# Side-chain replacements in a minibinder against a VTC domain-containing protein

We begin with a 65-residue minibinder of four helices, lying across the strands and loops of its target, a VTC domain-containing protein from Bacteroidota. Every structure and binding outcome here is a computed prediction, with nothing measured in an assay.

The target sequence: MARFERKFKINGIERETVVANLRVHPAGFRVLHPDRQVNNIYFDTIDLTTFHQNVAGINQRKKFRMRWYGDDVETMKKSQFEIKIKHNELGTKKVTKCGKLKFSDLSKITDLANEYSETFAPLYPTLMNAYTRSYYTSADGRFRVTIDRNLYYYSLLGQTKFYGYRVEEPGVILEVKYEEADDNLAGFVLQNLPYRHTKSSKYVNGVSLTSMF

The starting design: SEEERALETAKILVKNDEELKDFGMDMTAEELHELTEEQKGLDPLMYPIYKVMEKIFLKEKEERQ

Structure prediction before any mutation:
């Protein structure tokens, strides 16, 4: 199912203030479920085709990732390979459950990514990231808000000068997600979020930040 | 009614939200119940919604056995 996704990067405002503003939002946002750490390994072609397409902002763009949850970055009890497809501001994703994996088995994870990718070109690991995600819903359940904090990245590109270094991204990312059918209600929700809209993705930011070092 | 609103809201939430589904399926039935009952005190407005979501996730777990 396609969903609109609106992203805001928030710097210089404490997370607690962002949450407090959300709590008084007229859509009646409340905690949906407890926080989780989100972990990803991203994959791209050797020429970084999806990175470049996302930087250029072309209409159709993809991201490939293995995702798992929890504080144990090494041991993945339940992993899933995701193909995130975006057309303008509408996003969909295809998910393949991959079960128990270990980060140290990166070659096996890469084989699975290539098996499930539906791409013509081979994929290689490019970036690992992690962040803590908080989950909120509007009172009517039609609008989801996530707040991501403690974002960090490791380059998996073997040729970068700083691969293997942890790079932290300051600030928080707030994302609003809703079904296309509810777009007529979105103006009310979005106008009461007084933050700077951004198009940039965590993947683009992570590759950029880890390449600068 | 409150029950009808809670049912409608829980269905909307669970319908196409893969992260919520993953969260619900990752928890045991006991953990789901404890989280749900905690909402009585923590967020009473969410409690009826949690009860419906708990039932949905428990049914899904049984069907996967």
């Amino acid at each position: 199912m396609a969903r609109f996704e609106r992203k805001f990067k928030i710097n210089g405002i404490e997370r607690e203030t962002v949450v407090a503003n959300l709590r008084v939002h007229p859509a009646g946002f409340r905690v949906l479920h407890p926080d989780r750490q989100v972990n990803n390994i991203y994959f791209d072609t050797i020429d970084l085709t999806t990175f470049h397409q996302n930087v250029a902002g072309i209409n159709q763009r993809k991201k490939f990732r293995m995702r798992w949850y929890g504080d144990d970055v090494e041991t993945m009890k339940k992993s899933q390979f995701e193909i995130k497809i975006k057309h303008n501001e509408l996003g969909t994703k295809k998910v393949t459950k991959c079960g128990k994996l270990k980060f140290s088995d990166l070659s096996k994870i890469t084989d699975l990514a290539n098996e499930y990718s539906e791409t013509f070109a081979p994929l290689y690991p490019t970036l690992m990231n992690a962040y803590t995600r908080s989950y909120y819903t509007s009172a009517d359940g039609r609008f989801r808000v996530t707040i991501d904090r403690n974002l960090y990245y490791y380059s998996l590109l073997g040729q970068t000068k700083f691969y293997g270094y942890r790079v932290e991204e300051p600030g928080v990312i707030l994302e609003v997600k809703y079904e296309e059918a509810d777009d007529n209600l979105a103006g009310f929700v979005l106008q009461n979020l007084p933050y700077r809209h951004t198009k940039s993705s965590k993947y683009v930011n992570g590759v950029s930040l880890t390449s600068m070092f | 009614s409150e029950e009808e609103r809670a049912l409608e809201t829980a269905k909307i939430l669970v319908k196409n939200d893969e992260e919520l589904k993953d969260f619900g399926m990752d928890m045991t039935a006991e953990e789901l119940h404890e989280l749900t009952e905690e909402q009585k005190g923590l967020d009473p407005l969410m409690y009826p919604i949690y009860k419906v979501m708990e039932k949905i996730f428990l049914k899904e777990k049984e069907e996967r056995q």

The binder's L13, L20 and M46 rest on a patch formed by target L32, T137 and G141. Around them, the binder's acidic E8, D17, E19, D22, D26 and D43 pair with target arginines and lysines. Each round makes replacements in the best binder so far, which we call the parent.

Round 1. We start with E19F and D26E. Binder E19 forms a salt bridge with target R133 and both hydrogen-bonds to and rests against target Y135, while D26 pairs with target R36 and K78. The prediction places this variant far below the parent, and no reliable pose emerges. Losing E19's charged partnership is a plausible cause, though the longer acid at 26 may contribute.

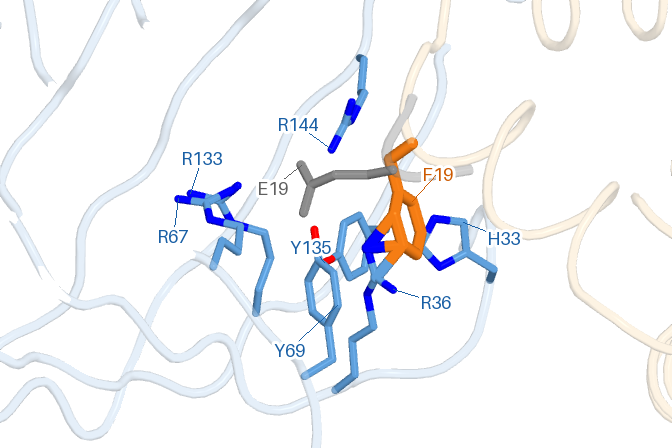
E19F near target R36, R133 and Y135, with the old side chain in gray, the new one in orange and target residues in blue. Only one of the repeated predictions is pictured each time, with dashes for its possible hydrogen bonds; the description keeps to bonds found in a majority of the models.

Round 2. L42I alters a residue in the third helix that has no lasting contact with the target. The variant's predicted affinity is maintained. Isoleucine finds no partner either, which probably explains why the change in branching matters so little. We keep the parent.

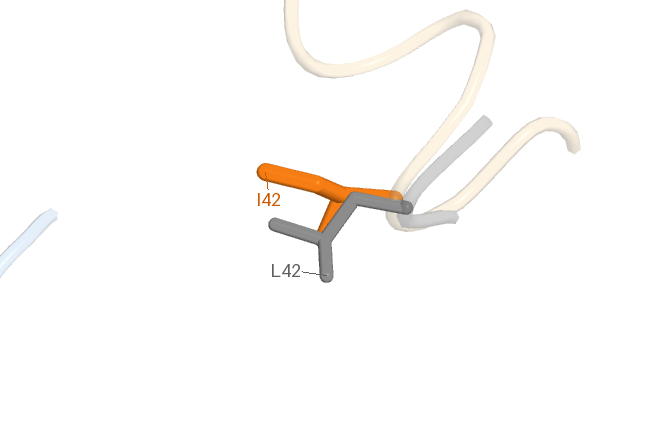
L42I, with no target residue near enough to show.

Round 3. K15R replaces a first-helix lysine that does not steadily engage the target. It has essentially no effect on modelled binding. Arginine does form a salt bridge with target E179, but an exposed ion pair may gain little over contact with water. K15 stays.

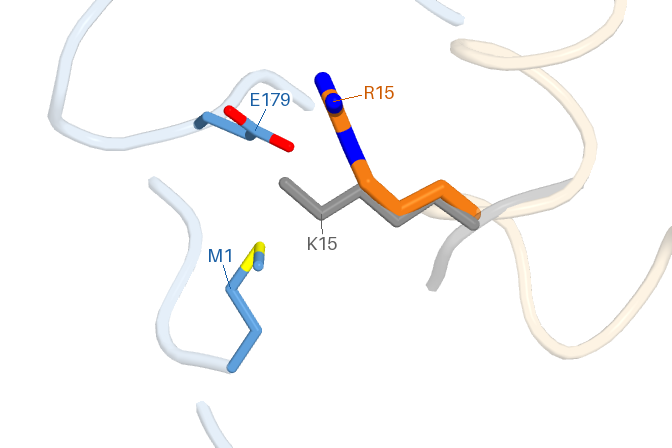
K15R beside target M1 and E179.

Round 4. Now take E18D with E19S. Binder E18 only grazes target K93, whereas E19 holds target R133 and Y135. According to the prediction, the pair makes the binder worse at holding the target. D18 still grazes the lysine. S19 stays against target Y135 and hydrogen-bonds to target H33, but the salt bridge is gone, and target R36 loses contacts with binder F23 and D26. A short, neutral serine seems a poor substitute, although its effect is not isolated.

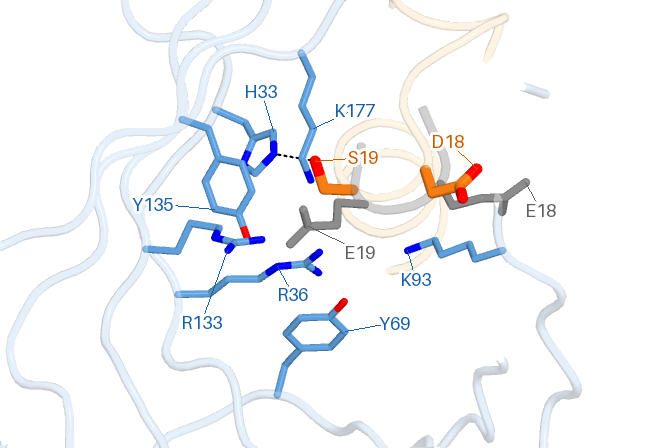
E19S and E18D with target H33, K93, R133 and Y135.

Round 5. E8Q removes the charge from a residue that pairs with target R142. The model ranks it about level with the parent, which we retain. Glutamine merely brushes that arginine, suggesting that this salt bridge is dispensable.

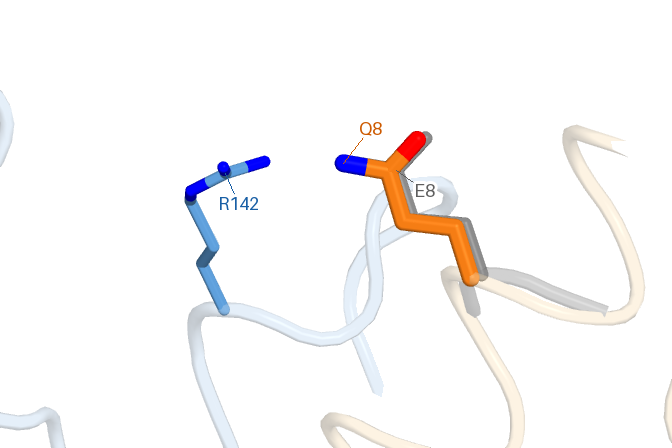
E8Q next to target R142.

Round 6. E18D returns with E19Q, again changing the residues that skim target K93 and engage target R133 and Y135. Predicted affinity falls sharply, and the variant cannot be placed with confidence. Glutamine has roughly glutamate's size, so charge at 19 may be what matters, with the caveat that E18D accompanies both this and the serine variant.

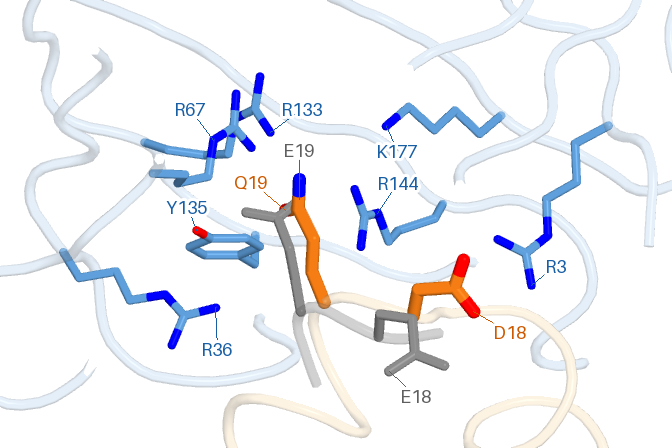
E19Q and E18D among target R3, R36, R133 and Y135.

Round 7. Next come D17N and D22E. Binder D17 lies against target R144 in a salt bridge, and D22 hydrogen-bonds to target Q80 and pairs with target K97. Together they greatly weaken predicted binding. There is no trustworthy pose to inspect, so neutralizing one acid, lengthening the other, or both could be responsible. The starting design is still our parent.

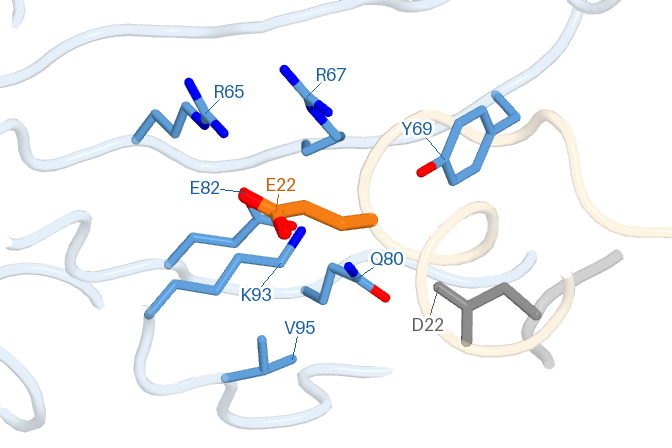
D22E, laid onto the parent's pose, near target R67, Y69, Q80 and K93.

Round 8. L45Y changes a loop residue that leans on target R30. According to the prediction, it makes the binder better at holding the target. Tyrosine keeps that contact, reaches target A139 and hydrogen-bonds to its backbone, although binder D43 no longer packs against target R30. The likely advantage is a ring that preserves packing while carrying a hydroxyl to a second target loop. This variant becomes the parent.

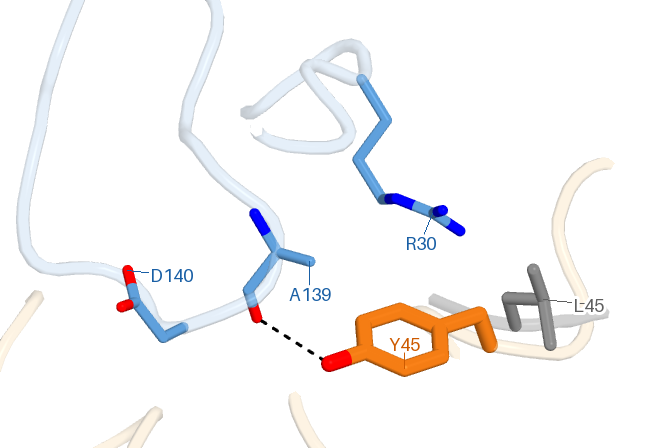
L45Y with target R30, A139 and D140.

Round 9. F23Y and M25W enlarge two residues in the second helix. F23 sits against target H33, P34 and R36, and M25 hardly reaches target K78. The calculation places the pair below the parent. Both new residues keep the old contacts, while target R36 trades its salt bridge from binder D26 to E19. The added bulk or hydroxyl may be unwelcome, but the contacts give no clear explanation.

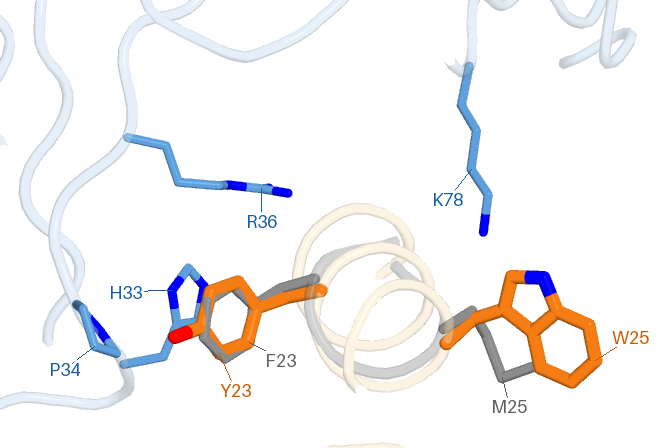
F23Y and M25W with target H33, P34, R36 and K78.

Round 10. E38F replaces a third-helix glutamate with no regular target partner. The variant's computed affinity decreases. Phenylalanine has no partner either, but contacts shift elsewhere, including binder F23 losing target P34. The effect is presumably indirect, perhaps from exchanging a charge for a hydrophobic ring.

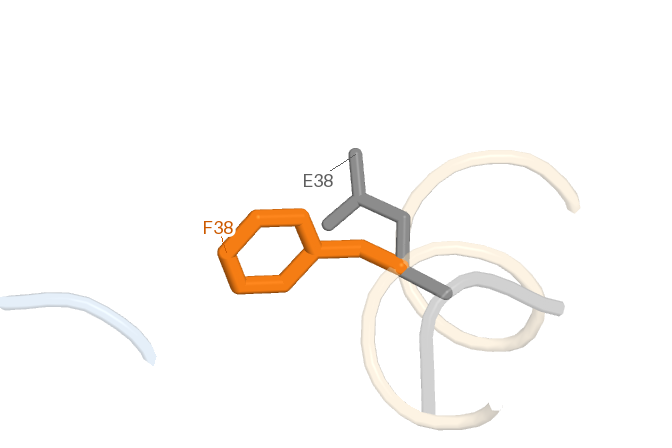
E38F, with no target residue within drawing distance.

Round 11. Consider I12D with N16R. In this parent, I12 lightly touches target D140, G141 and R142, while N16 makes a backbone hydrogen bond to target R3 and rests on target E179. The pair weakens predicted binding. D12 loses touch with the loop, and R16 keeps only the packing. Binder E8 and M46 also let go of target R142 and T137, respectively. Repulsion between the new aspartate and target D140 is one possible reason, and the lost hydrogen bond is another.

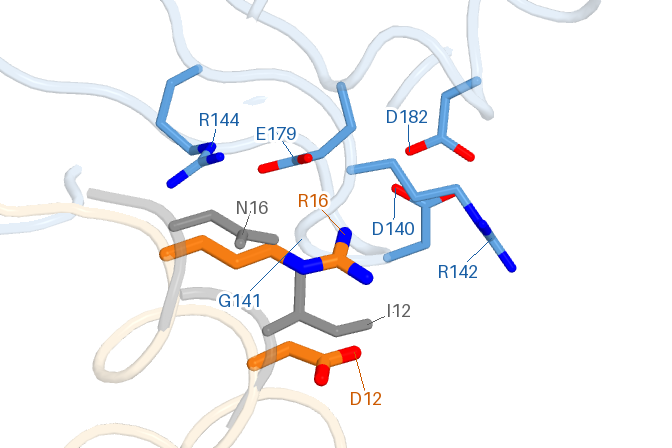
N16R and I12D near target D140, G141, R142 and E179.

Round 12. T9K puts a long, charged side chain where threonine just skims target A139, D140 and G141. According to the prediction, it makes the binder much worse at holding the target. Lysine gains a hydrogen bond to the backbone of target A139, yet binder E8, N16 and M46 each lose a contact. Accommodating it probably shifts the surrounding interface. The L45Y design remains the parent.

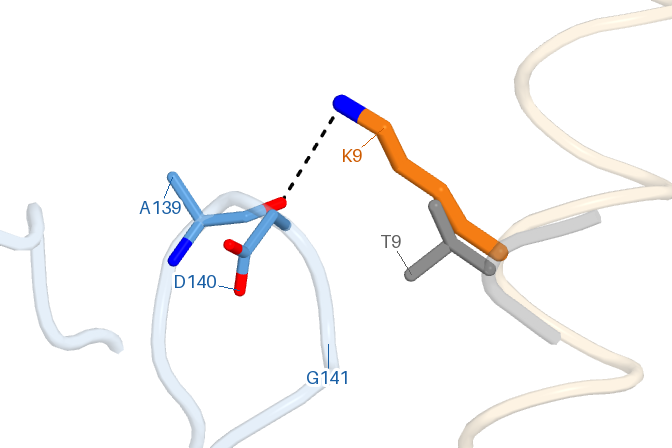
T9K beside target A139, D140 and G141.

Round 13. K21Y comes with F23L. K21 has no steady partner, and F23 lies on target H33, P34 and R36. The model ranks the pair above the parent. Y21 stays out of contact, and L23 keeps target H33 and R36. Binder E19 takes over the salt bridge to target R36 from D26, while I12 and D26 gain packing on target G141 and K78, respectively. The smaller leucine may seat better, but these same shifts appear in round 10, so they cannot alone explain the gain. Both replacements go into the new parent.

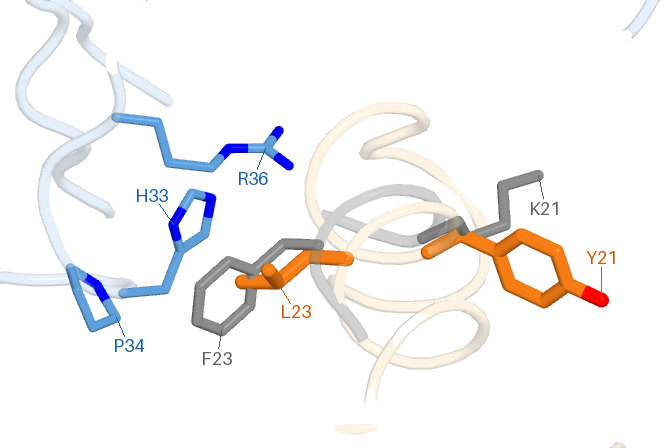
F23L and K21Y with target H33, P34 and R36.

Round 14. Now we combine E19T and L23F. E19 pairs with target R36 and R133 and hydrogen-bonds to target Y69 and Y135, while L23 touches target H33 and R36. Expected affinity drops steeply. F23 regains target P34, but T19 only rests against target Y135, and binder E18 loses its salt bridge to target R3. Dismantling the polar network is a likely cause, though phenylalanine may share responsibility.

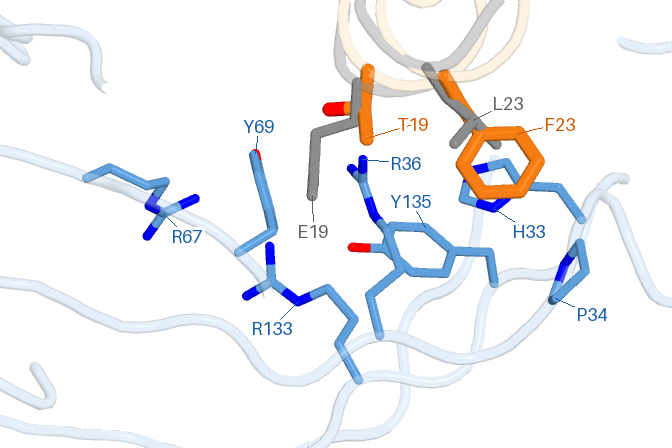
E19T and L23F among target H33, P34, R36, Y69, R133 and Y135.

Round 15. L13M changes a leucine nestled against target L32, G141 and R144. It severely weakens modelled binding. Methionine keeps target G141 and picks up T137 but leaves the other two, and contacts gained elsewhere do not compensate. This patch appears to need leucine's branched shape as well as its hydrophobicity.

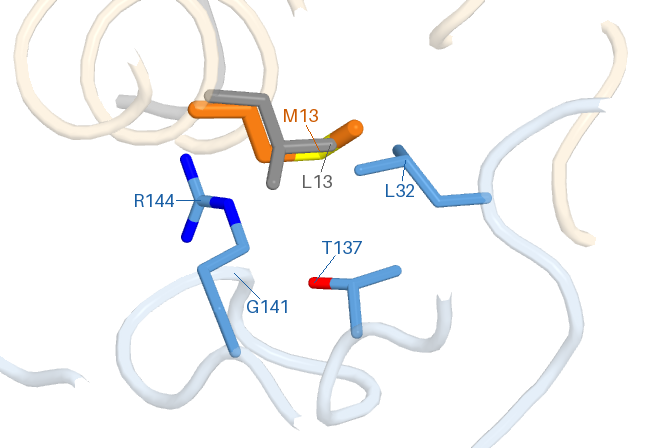
L13M with target L32, T137, G141 and R144.

Round 16. L23F is paired with Q39Y. L23 rests on target H33 and R36, and Q39 has no persistent contact. According to the prediction, the pair leaves the binder far worse at holding the target. F23 adds target P34 and Y39 reaches target V31, but binder T9 and I12 lose their packing along target D140 to R142. The new rings may tip the first helix away from that loop, though we cannot separate their effects.

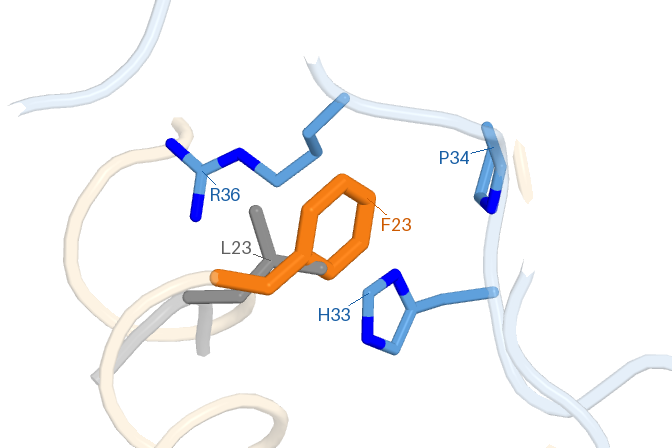
L23F against target H33, P34 and R36.

The best design overall is therefore that of round 13, carrying K21Y, F23L and L45Y. It is predicted to bind far better than the start, with a confidently modelled interface.

Its sequence: SEEERALETAKILVKNDEELYDLGMDMTAEELHELTEEQKGLDPYMYPIYKVMEKIFLKEKEERQ

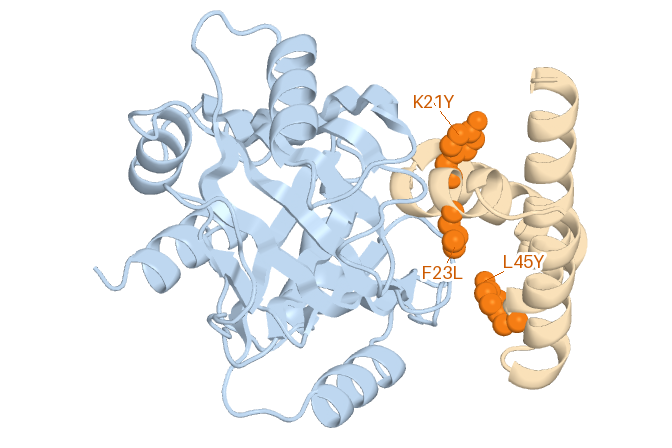
The whole final complex, with the target in pale blue, the binder in pale orange, and binder Y21, L23 and Y45 as orange spheres.

So what does this target want? The predictions favor acidic side chains facing its basic strands, especially glutamate at binder position 19, within reach of target R36, R133, Y69 and Y135. Every variant lacking that glutamate fares worse, although each carries a second replacement. They also favor keeping the binder's aspartates at 17, 22 and 26, again on evidence from paired replacements, while salt bridges from positions 8 and 15 seem optional.

For packing, the predictions favor leucine at binder position 13, tyrosine at 45 to span target R30 and A139, and leucine at 23 together with tyrosine at 21. They argue against lysine at 9, the combination of aspartate at 12 and arginine at 16, phenylalanine at 38 and, more tentatively, an aromatic ring at 23. A new contact is worth having only if the rest of the interface stays well seated around it.